# Changing a minibinder against ketosteroid isomerase

The target was ketosteroid isomerase from Actinomycetes.

Target sequence: MTARTTPTVRGTAHTGGRRTSAGCAAVGERTIHGVTHREFTKLPELYAEDAVVEHPFAPVGSPERLLRGRDELREHFSRVLTRGLDMRAEDLLVHETADPEVIIAEFNYRGRVAATAEPIEIACVFVIRLRDGRIVSSRDHAHRAASPPGSC

Starting binder: MKKAEAYLVILIILAKSFLYGFDPSKDEKSKKILKKQLEKGIKYQGNKEQFEIAKEIFKDNGVDLDEILKSD

A model of the two together, with the target as the first chain:
């Protein structure tokens, strides 16, 4: 019996990582309202129907480590929307390679976690194969630089 | 690979910023980056269909790329 019945005091702010309260709702609400329309249904159309997208630095076993086809991409984009990140892409560089189908894109996502305002930076190197104007494969190397270790 | 495809990739990366809660047209630095990549992509005139899809994605998120191209 592990119920905590004695301390039911309501605070105005709640910062517990495992227990969330209404204290973070205002920050999350601003982030949601700061992006008026998050329409992403056409993003998969920029990929080939059978495109393969990998995130080689994603944890083993995570769904985004390997995505096959537009339906899985659509699900992935939907999950990204729930992460509560407020970031922009910066420092874009695109490199051609000796293979005329392959390019390498470097850029950084910089911003913050909307709920905590914690600064976040993700360094990205995408190795992309294009055919007939669509992405047929992409390896999206994304590394969250200089972030504190997770406490969970 | 054609240069237009490289610039299309840049537009795709910027369009994905909407997934992260960021509208690149609302920040002057990001807006300048977006405009520069559009100008490069249009100049090379490849992958016209894919550029139109990208414009639709931005329009669906409240951003008119034709207006970005006209801005200073």
């Amino acid at each position: 019996m592990t119920a905590r019945t004695t301390p039911t005091v309501r605070g105005t702010a709640h910062t517990g990582g495992r227990r969330t309260s209404a204290g973070c709702a205002a920050v999350g609400e601003r982030t949601i309202h700061g992006v008026t329309h998050r329409e992403f249904t056409k993003l998969p159309e920029l990929y080939a129907e059978d495109a393969v997208v990998e995130h080689p630095f994603a944890p083993v076993g995570s769904p985004e480590r390997l995505l096959r086809g537009r339906d899985e991409l659509r699900e992935h984009f939907s999950r990204v929307l729930t992460r509560g990140l407020d970031m922009r892409a910066e420092d874009l560089l695109v490199h051609e390679t000796a293979d005329p189908e392959v390019i390498i894109a470097e850029f950084n996502y910089r911003g913050r976690v909307a709920a905590t305002a914690e600064p976040i930076e993700i360094a990205c190197v995408f190795v992309i194969r294009l055919r007939d104007g669509r992405i047929v494969s992409s390896r999206d190397h994304a590394h969250r630089a200089a972030s504190p270790p997770g406490s969970c | 690979m054609k240069k237009a495809e490289a610039y299309l990739v840049i537009l795709i990366i910027l369009a994905k910023s909407f997934l992260y809660g960021f509208d690149p047209s609302k920040d002057e630095k990001s807006k300048k980056i977006l405009k520069k990549q559009l100008e490069k992509g249009i100049k090379y005139q490849g992958n016209k269909e894919q550029f139109e899809i990208a414009k639709e994605i931005f329009k669906d998120n409240g951003v008119d790329l034709d207006e970005i191209l006209k801005s200073d």

All structures here were computed, and every effect on binding is a prediction drawn from them rather than a measurement.

## Trial 1: K3→E

K3→E greatly reduced predicted binding, and the starting design was kept. In the binder's first helix, K3 had only grazed target E96. The variant could not be placed reliably on the target. Putting a negative charge near E96 may have caused repulsion, though so faint a contact explains little.

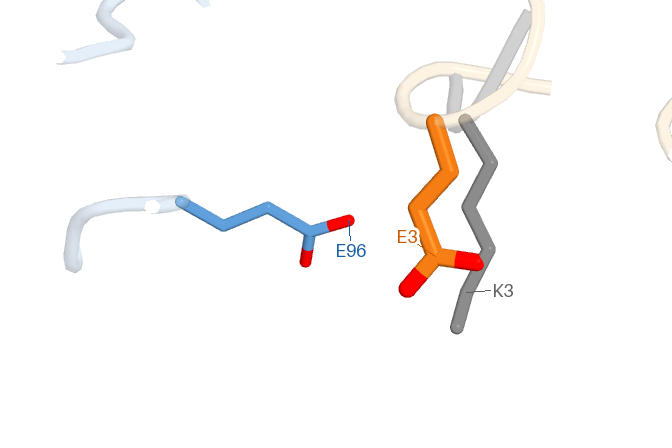
K3→E on the earlier pose beside target E96, with the old side chain gray, the new one orange and target residues blue. These views use one predicted model apiece and draw its polar contacts as dashes; the description keeps to bonds found in a majority of the models.

## Trial 2: Y20→M + G46→E + Q50→S + A54→L

The predicted effect of Y20→M + G46→E + Q50→S + A54→L was strongly positive, making this the best design so far. At the end of helix 1, M20 preserved tyrosine's packing against target L85, M87 and Y109 and its backbone hydrogen bond with M87, but gave up V80 and the bond to D86.

In helix 3, Q50 had rested against target G133, whereas the shorter S50 hydrogen-bonded to that residue's backbone and to R134. L54 packed against target L46, which alanine had hardly reached. The binder's loop position 46 made no lasting contact before or after. Added hydrogen bonds and fuller hydrophobic packing plausibly helped, but no single change could be credited.

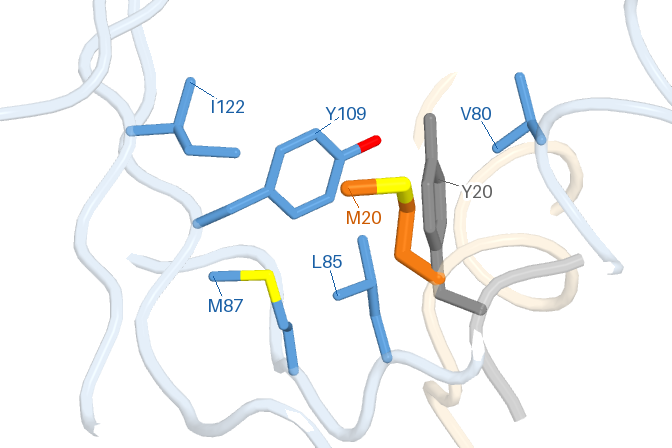
Y20→M with target V80, L85, M87 and Y109.

## Trial 3: L14→F + A15→M + G21→R + D27→V

With L14→F + A15→M + G21→R + D27→V, predicted binding fell sharply. No dependable pose emerged. Binder L14 and A15 had lightly brushed target L92 and L43, and loop residue G21 had skimmed target L85 to M87, so larger side chains may have crowded these places. Valine also lacked the charge for D27's salt bridge with target R88.

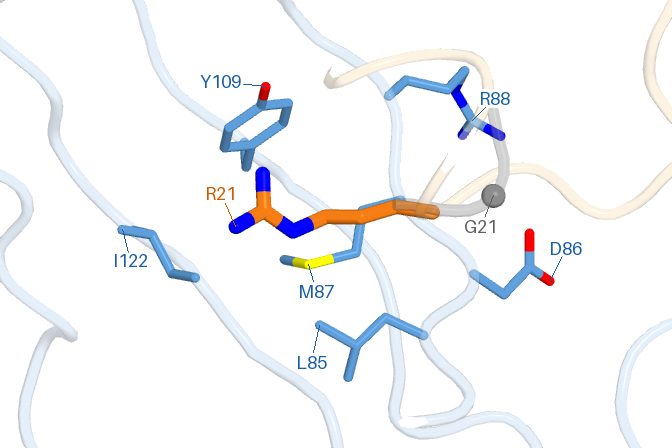
G21→R on the earlier pose, near target L85, D86, M87 and R88.

## Trial 4: K3→E + A15→G + M20→L + N61→F

K3→E + A15→G + M20→L + N61→F had a large negative predicted effect. The binder's position became uncertain. K3→E had already done this alone, so little could be learned about its companions. Those replaced M20, which packed against target M87 and Y109, and N61, which hydrogen-bonded to the backbone of target E39, and put a helix-weakening glycine into helix 1.

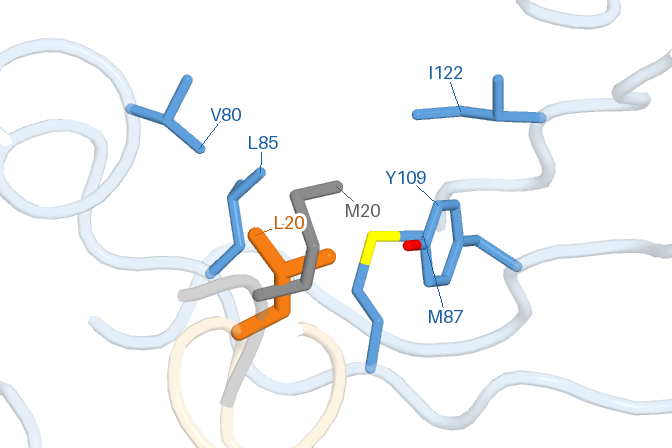
M20→L on the earlier pose, among target L85, M87 and Y109.

## Trial 5: L8→F

L8→F reduced predicted binding. In helix 1, leucine had packed against target G133, while phenylalanine made only glancing contact. Binder S50 also lost its hydrogen bond to neighboring target R134. The rigid ring probably fitted this loop less well than leucine did.

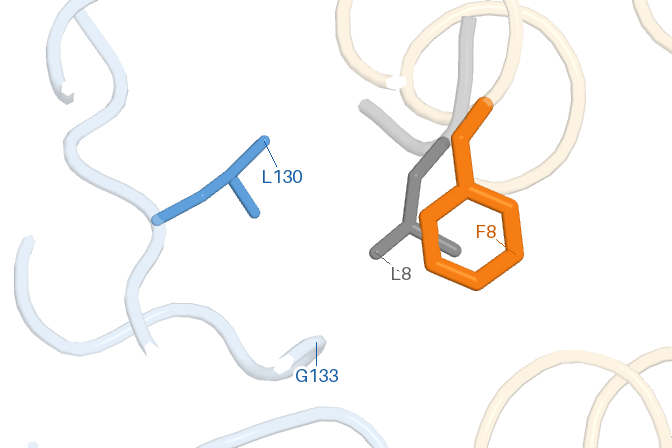
L8→F beside target L130 and G133.

## Trial 6: E56→W

Predicted binding dropped steeply with E56→W. In helix 3, E56 had lain against target K42, an acidic side chain beside a basic one. Tryptophan found no stable contact, and the whole binder shifted. Binder K16 lost its salt bridge to target D140, M20 left target Y109, and F22 lost its backbone bond with target M87. These distant losses suggested that a bulky, uncharged ring here disturbed the overall fit.

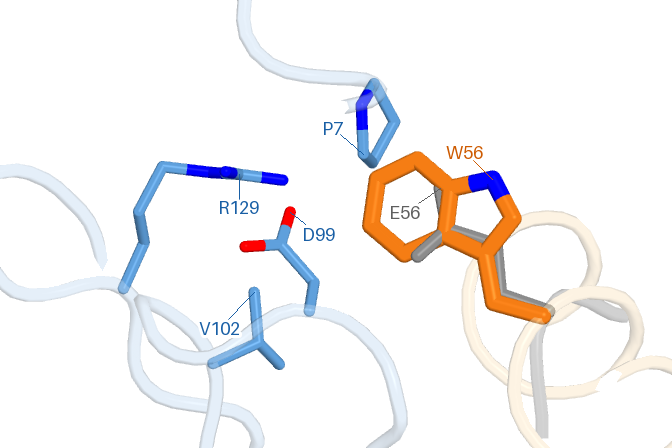
E56→W with the old binder laid onto the new pose, near target P7, D99, V102 and R129.

## Trial 7: K29→L + I33→S + I53→M + E56→K

For K29→L + I33→S + I53→M + E56→K, the predicted effect was strongly negative. In helix 2, position 29 lost a faint contact with target R88, and position 33 stayed clear of the target. M53 still packed against target E45 and L46, and K56 against target K42, but binder S50's bond to R134 disappeared. Placing lysine beside lysine may have been costly, although that change was not isolated.

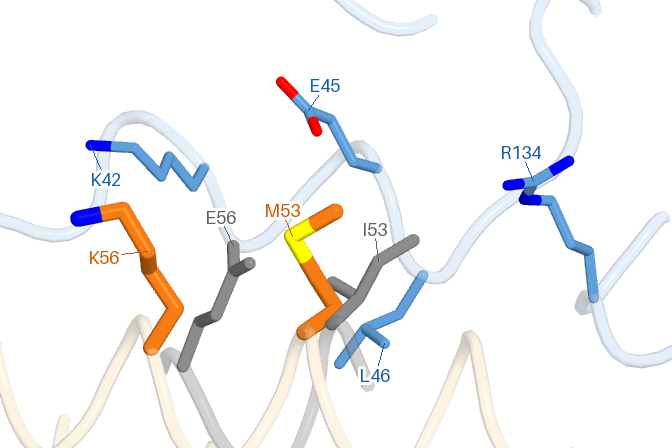
I53→M and E56→K with target K42, E45, L46 and R134.

## Trial 8: E5→K + I13→K + I53→V + L54→V

E5→K + I13→K + I53→V + L54→V left predicted binding much reduced. The model gave no trustworthy placement. Binder I13 had packed against target L92 and F107, an oily surface where a charge would be hard to accommodate. The valines shortened side chains that had covered target L46, and K5 reversed the charge next to target L130. Any of these could have contributed.

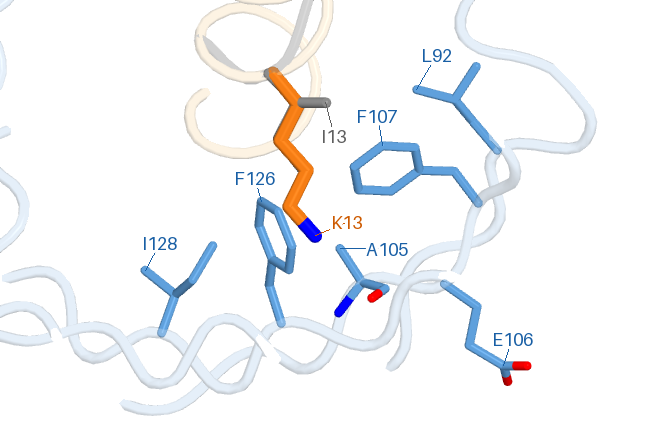
I13→K on the earlier pose, near target L92, F107, F126 and I128.

## Trial 9: K3→I

K3→I also reduced predicted binding by a wide margin. As with glutamate, the pose was unresolved. Because both an acidic and a neutral replacement fared poorly, losing lysine's positive charge near target E96 was a better inference than repulsion alone. The slight original contact still did not explain the size of the effect.

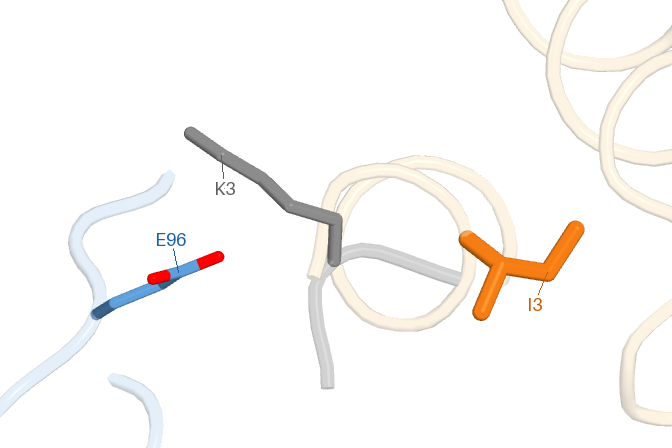
K3→I on the earlier pose, beside target E96.

## Trial 10: F22→H

F22→H improved predicted binding and was carried into the best design so far. In the loop after helix 1, histidine retained phenylalanine's packing against target R88 but not its backbone bond with M87. Elsewhere, binder K2 and S17 gained hydrogen bonds to the backbones of target T97 and A89, and the backbone of binder F18 bonded to target R38. The smaller, more polar ring may have let helix 1 settle more favorably.

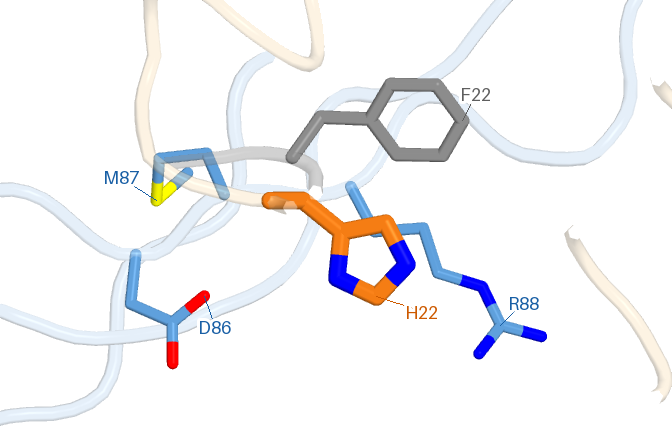
F22→H with target D86, M87 and R88.

## Trial 11: V9→A + S50→I + I57→V + D60→N

A large reduction in predicted binding followed V9→A + S50→I + I57→V + D60→N. No convincing complex was obtained. Binder V9 had packed against target I103, I128 and L130, and I57 against F40, K42, L43 and L46; both became smaller. Isoleucine lacked S50's hydroxyl for bonding to target G133 and R134, and asparagine lacked D60's charge for pairing with K42. The damage may have been cumulative.

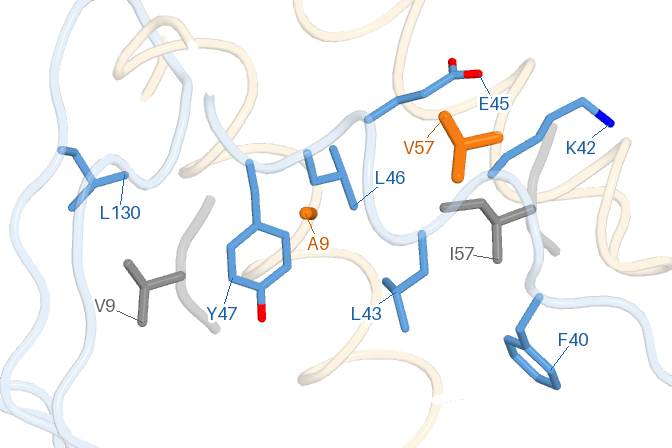
I57→V and V9→A on the earlier pose, with target F40, K42, L43, L46 and L130.

## Trial 12: K2→S + K16→R + H22→N + E52→K

K2→S + K16→R + H22→N + E52→K was strongly negative in its predicted effect. Where the binder sat was unclear. Its K2 had reached target E96, T97 and P100, K16 had formed a salt bridge with D140, and H22 had leaned on R88. Binder E52 had no persistent contact. Serine shortened the reach at position 2 and asparagine removed the ring at 22, but the cause could not be singled out.

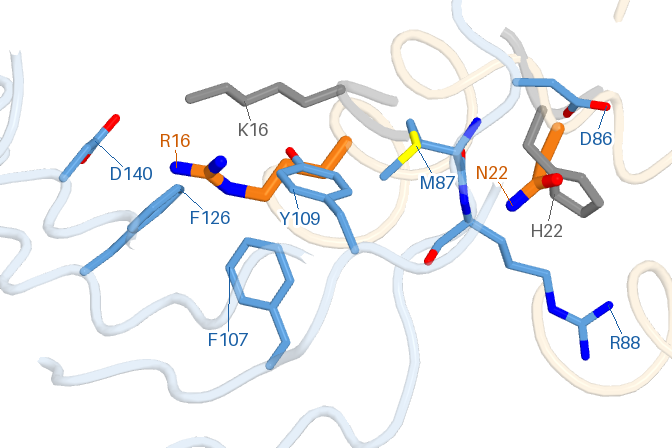
K16→R and H22→N on the earlier pose, with target R88, F126 and D140.

## Trial 13: A15→W + K16→R + L19→I + H22→N

A15→W + K16→R + L19→I + H22→N markedly reduced predicted binding. Several contacts looked favorable: W15 packed against target L43, R16 kept the D140 salt bridge and added F126, and N22 stayed against R88. However, L19 had contacted target F40, F77, V80 and L81, and I19 retained only L81. Binder F18 and S50 also lost their bonds to target R38 and R134. Isoleucine branches close to the backbone and may have filled this hydrophobic patch poorly.

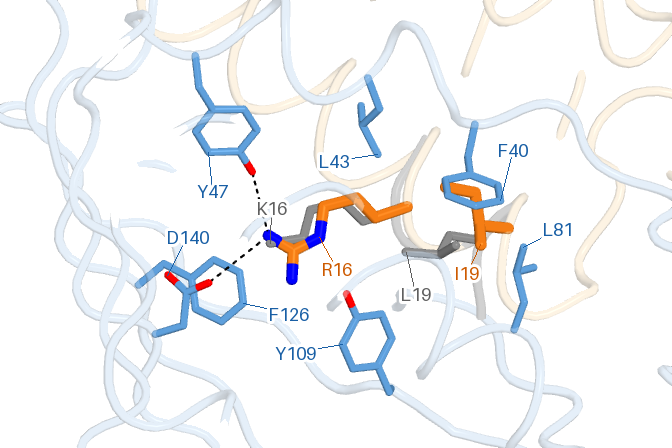
K16→R and L19→I with target F40, L43, L81, F126 and D140.

## Trial 14: K2→S

On its own, K2→S greatly reduced predicted binding. Lysine had packed against target E96 and P100 and hydrogen-bonded to the T97 backbone, whereas serine scarcely met P100. Binder F18 and N61 also lost contact with target R38. In this setting, the short side chain apparently left the start of helix 1 poorly anchored.

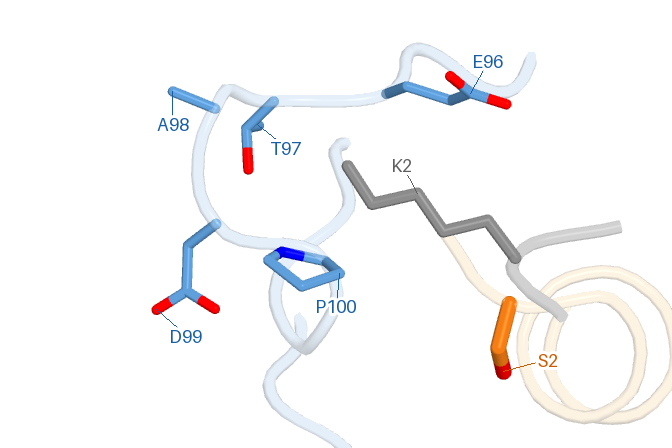
K2→S with target E96, T97 and P100.

## Trial 15: K2→F + F18→I + D27→P + I57→F

The prediction for K2→F + F18→I + D27→P + I57→F was a steep loss of binding. The variant had no well-defined pose. Phenylalanine could not supply K2's side-chain hydrogen bonding near target T97, nor proline D27's salt bridge with R88. Binder F18 and I57 had both packed against target F40, so reshaping them together may also have spoiled that fit.

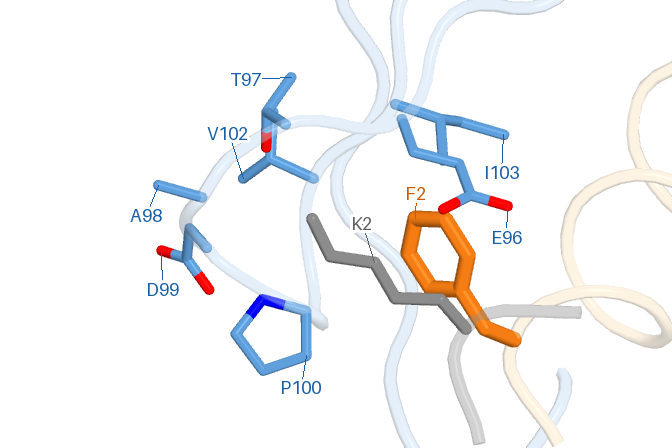
K2→F near target E96, T97, P100 and I103.

## Trial 16: F18→I + L19→K + E56→T + I57→A

F18→I + L19→K + E56→T + I57→A reduced predicted binding severely. Its placement was again unreliable. Binder F18, L19 and I57 had all contacted target F40; two became smaller and one became charged. T56 also removed the negative charge beside target K42. Weakening this hydrophobic cluster was a plausible explanation, though not a separately tested one.

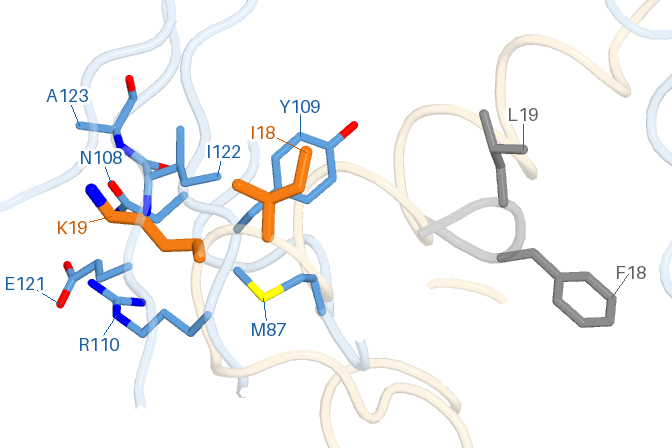
L19→K and F18→I on the earlier pose, with target M87, Y109 and I122.

## Trial 17: K2→S + E5→N + A6→K + L19→M

Predicted binding improved with K2→S + E5→N + A6→K + L19→M, and all four changes were kept. S2 gave up lysine's bond to target T97 but hydrogen-bonded to E96 and stayed against P100. Where E5 and A6 had made only marginal contact, N5 bonded to the backbone of target P100 and packed against I103 and L130, while K6 lay against V94 and E96. Binder K3 gained a salt bridge with E96.

Flexible M19 kept target F40, F77 and L81, exchanging V80 for L43. Binder N47 gained contact with target D132, while the F18 bond to target R38 and the D27 salt bridge to R88 were lost. Since K2→S had been harmful alone, its new neighbors probably compensated by securing the start of the helix differently.

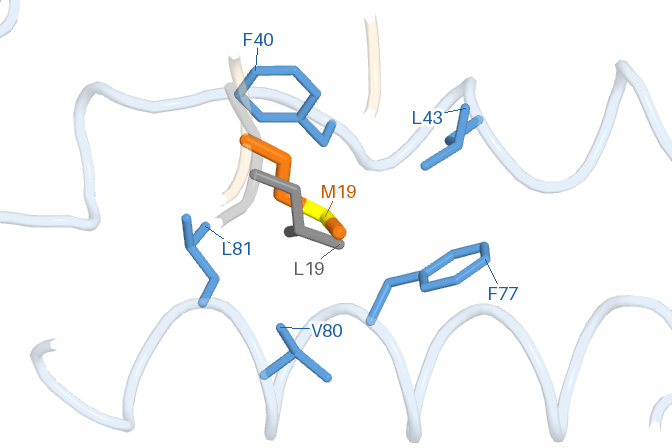
L19→M among target F40, L43, F77, V80 and L81.

## The resulting design

The trial 17 design was the best overall, with a confidently modeled interface and much better predicted binding than the start. It carried K2→S + E5→N + A6→K + L19→M + Y20→M + F22→H + G46→E + Q50→S + A54→L.

Final binder: MSKANKYLVILIILAKSFMMGHDPSKDEKSKKILKKQLEKGIKYQENKESFEILKEIFKDNGVDLDEILKSD

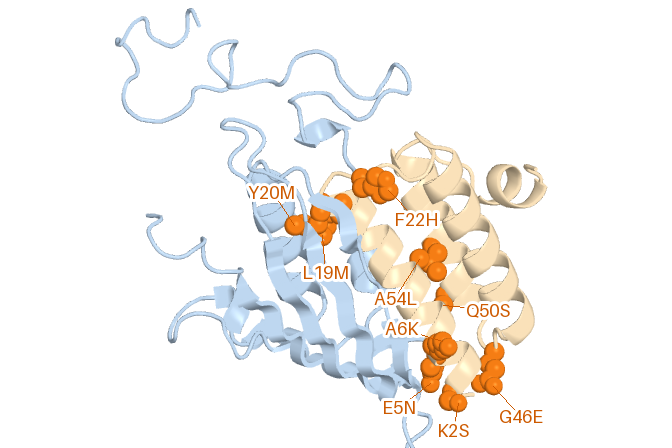
The final complex, with the target pale blue, the binder pale orange and side chains that differ from the start as orange spheres.

## What this target wants from a binder

The predictions favored a hydrophobic face on helix 1: binder V9, I10, I12 and I13 against target L92, V94, I103, F107, I128, L130 and I135, and leucine at 8 against G133. F18 and M19 covered the patch around target F40, and M20 met M87 and Y109. From helix 3, aliphatic I53, L54 and I57 covered target L46.

Around this core, they favored polar partners: binder K3 for target E96, K16 for D140, histidine at 22 for R88, a small hydroxyl at 50 for G133 and R134, and acidic residues at 56 and 60 beside K42. Serine at 2 was favored only in the company of N5, K6 and M19.

The clearest things to avoid, from single changes, were replacing K3, shortening K2 alone, and placing aromatic rings at 8 or 56. Combined changes also argued, less directly, against shrinking the hydrophobic core residues or putting charges at 13 or 19.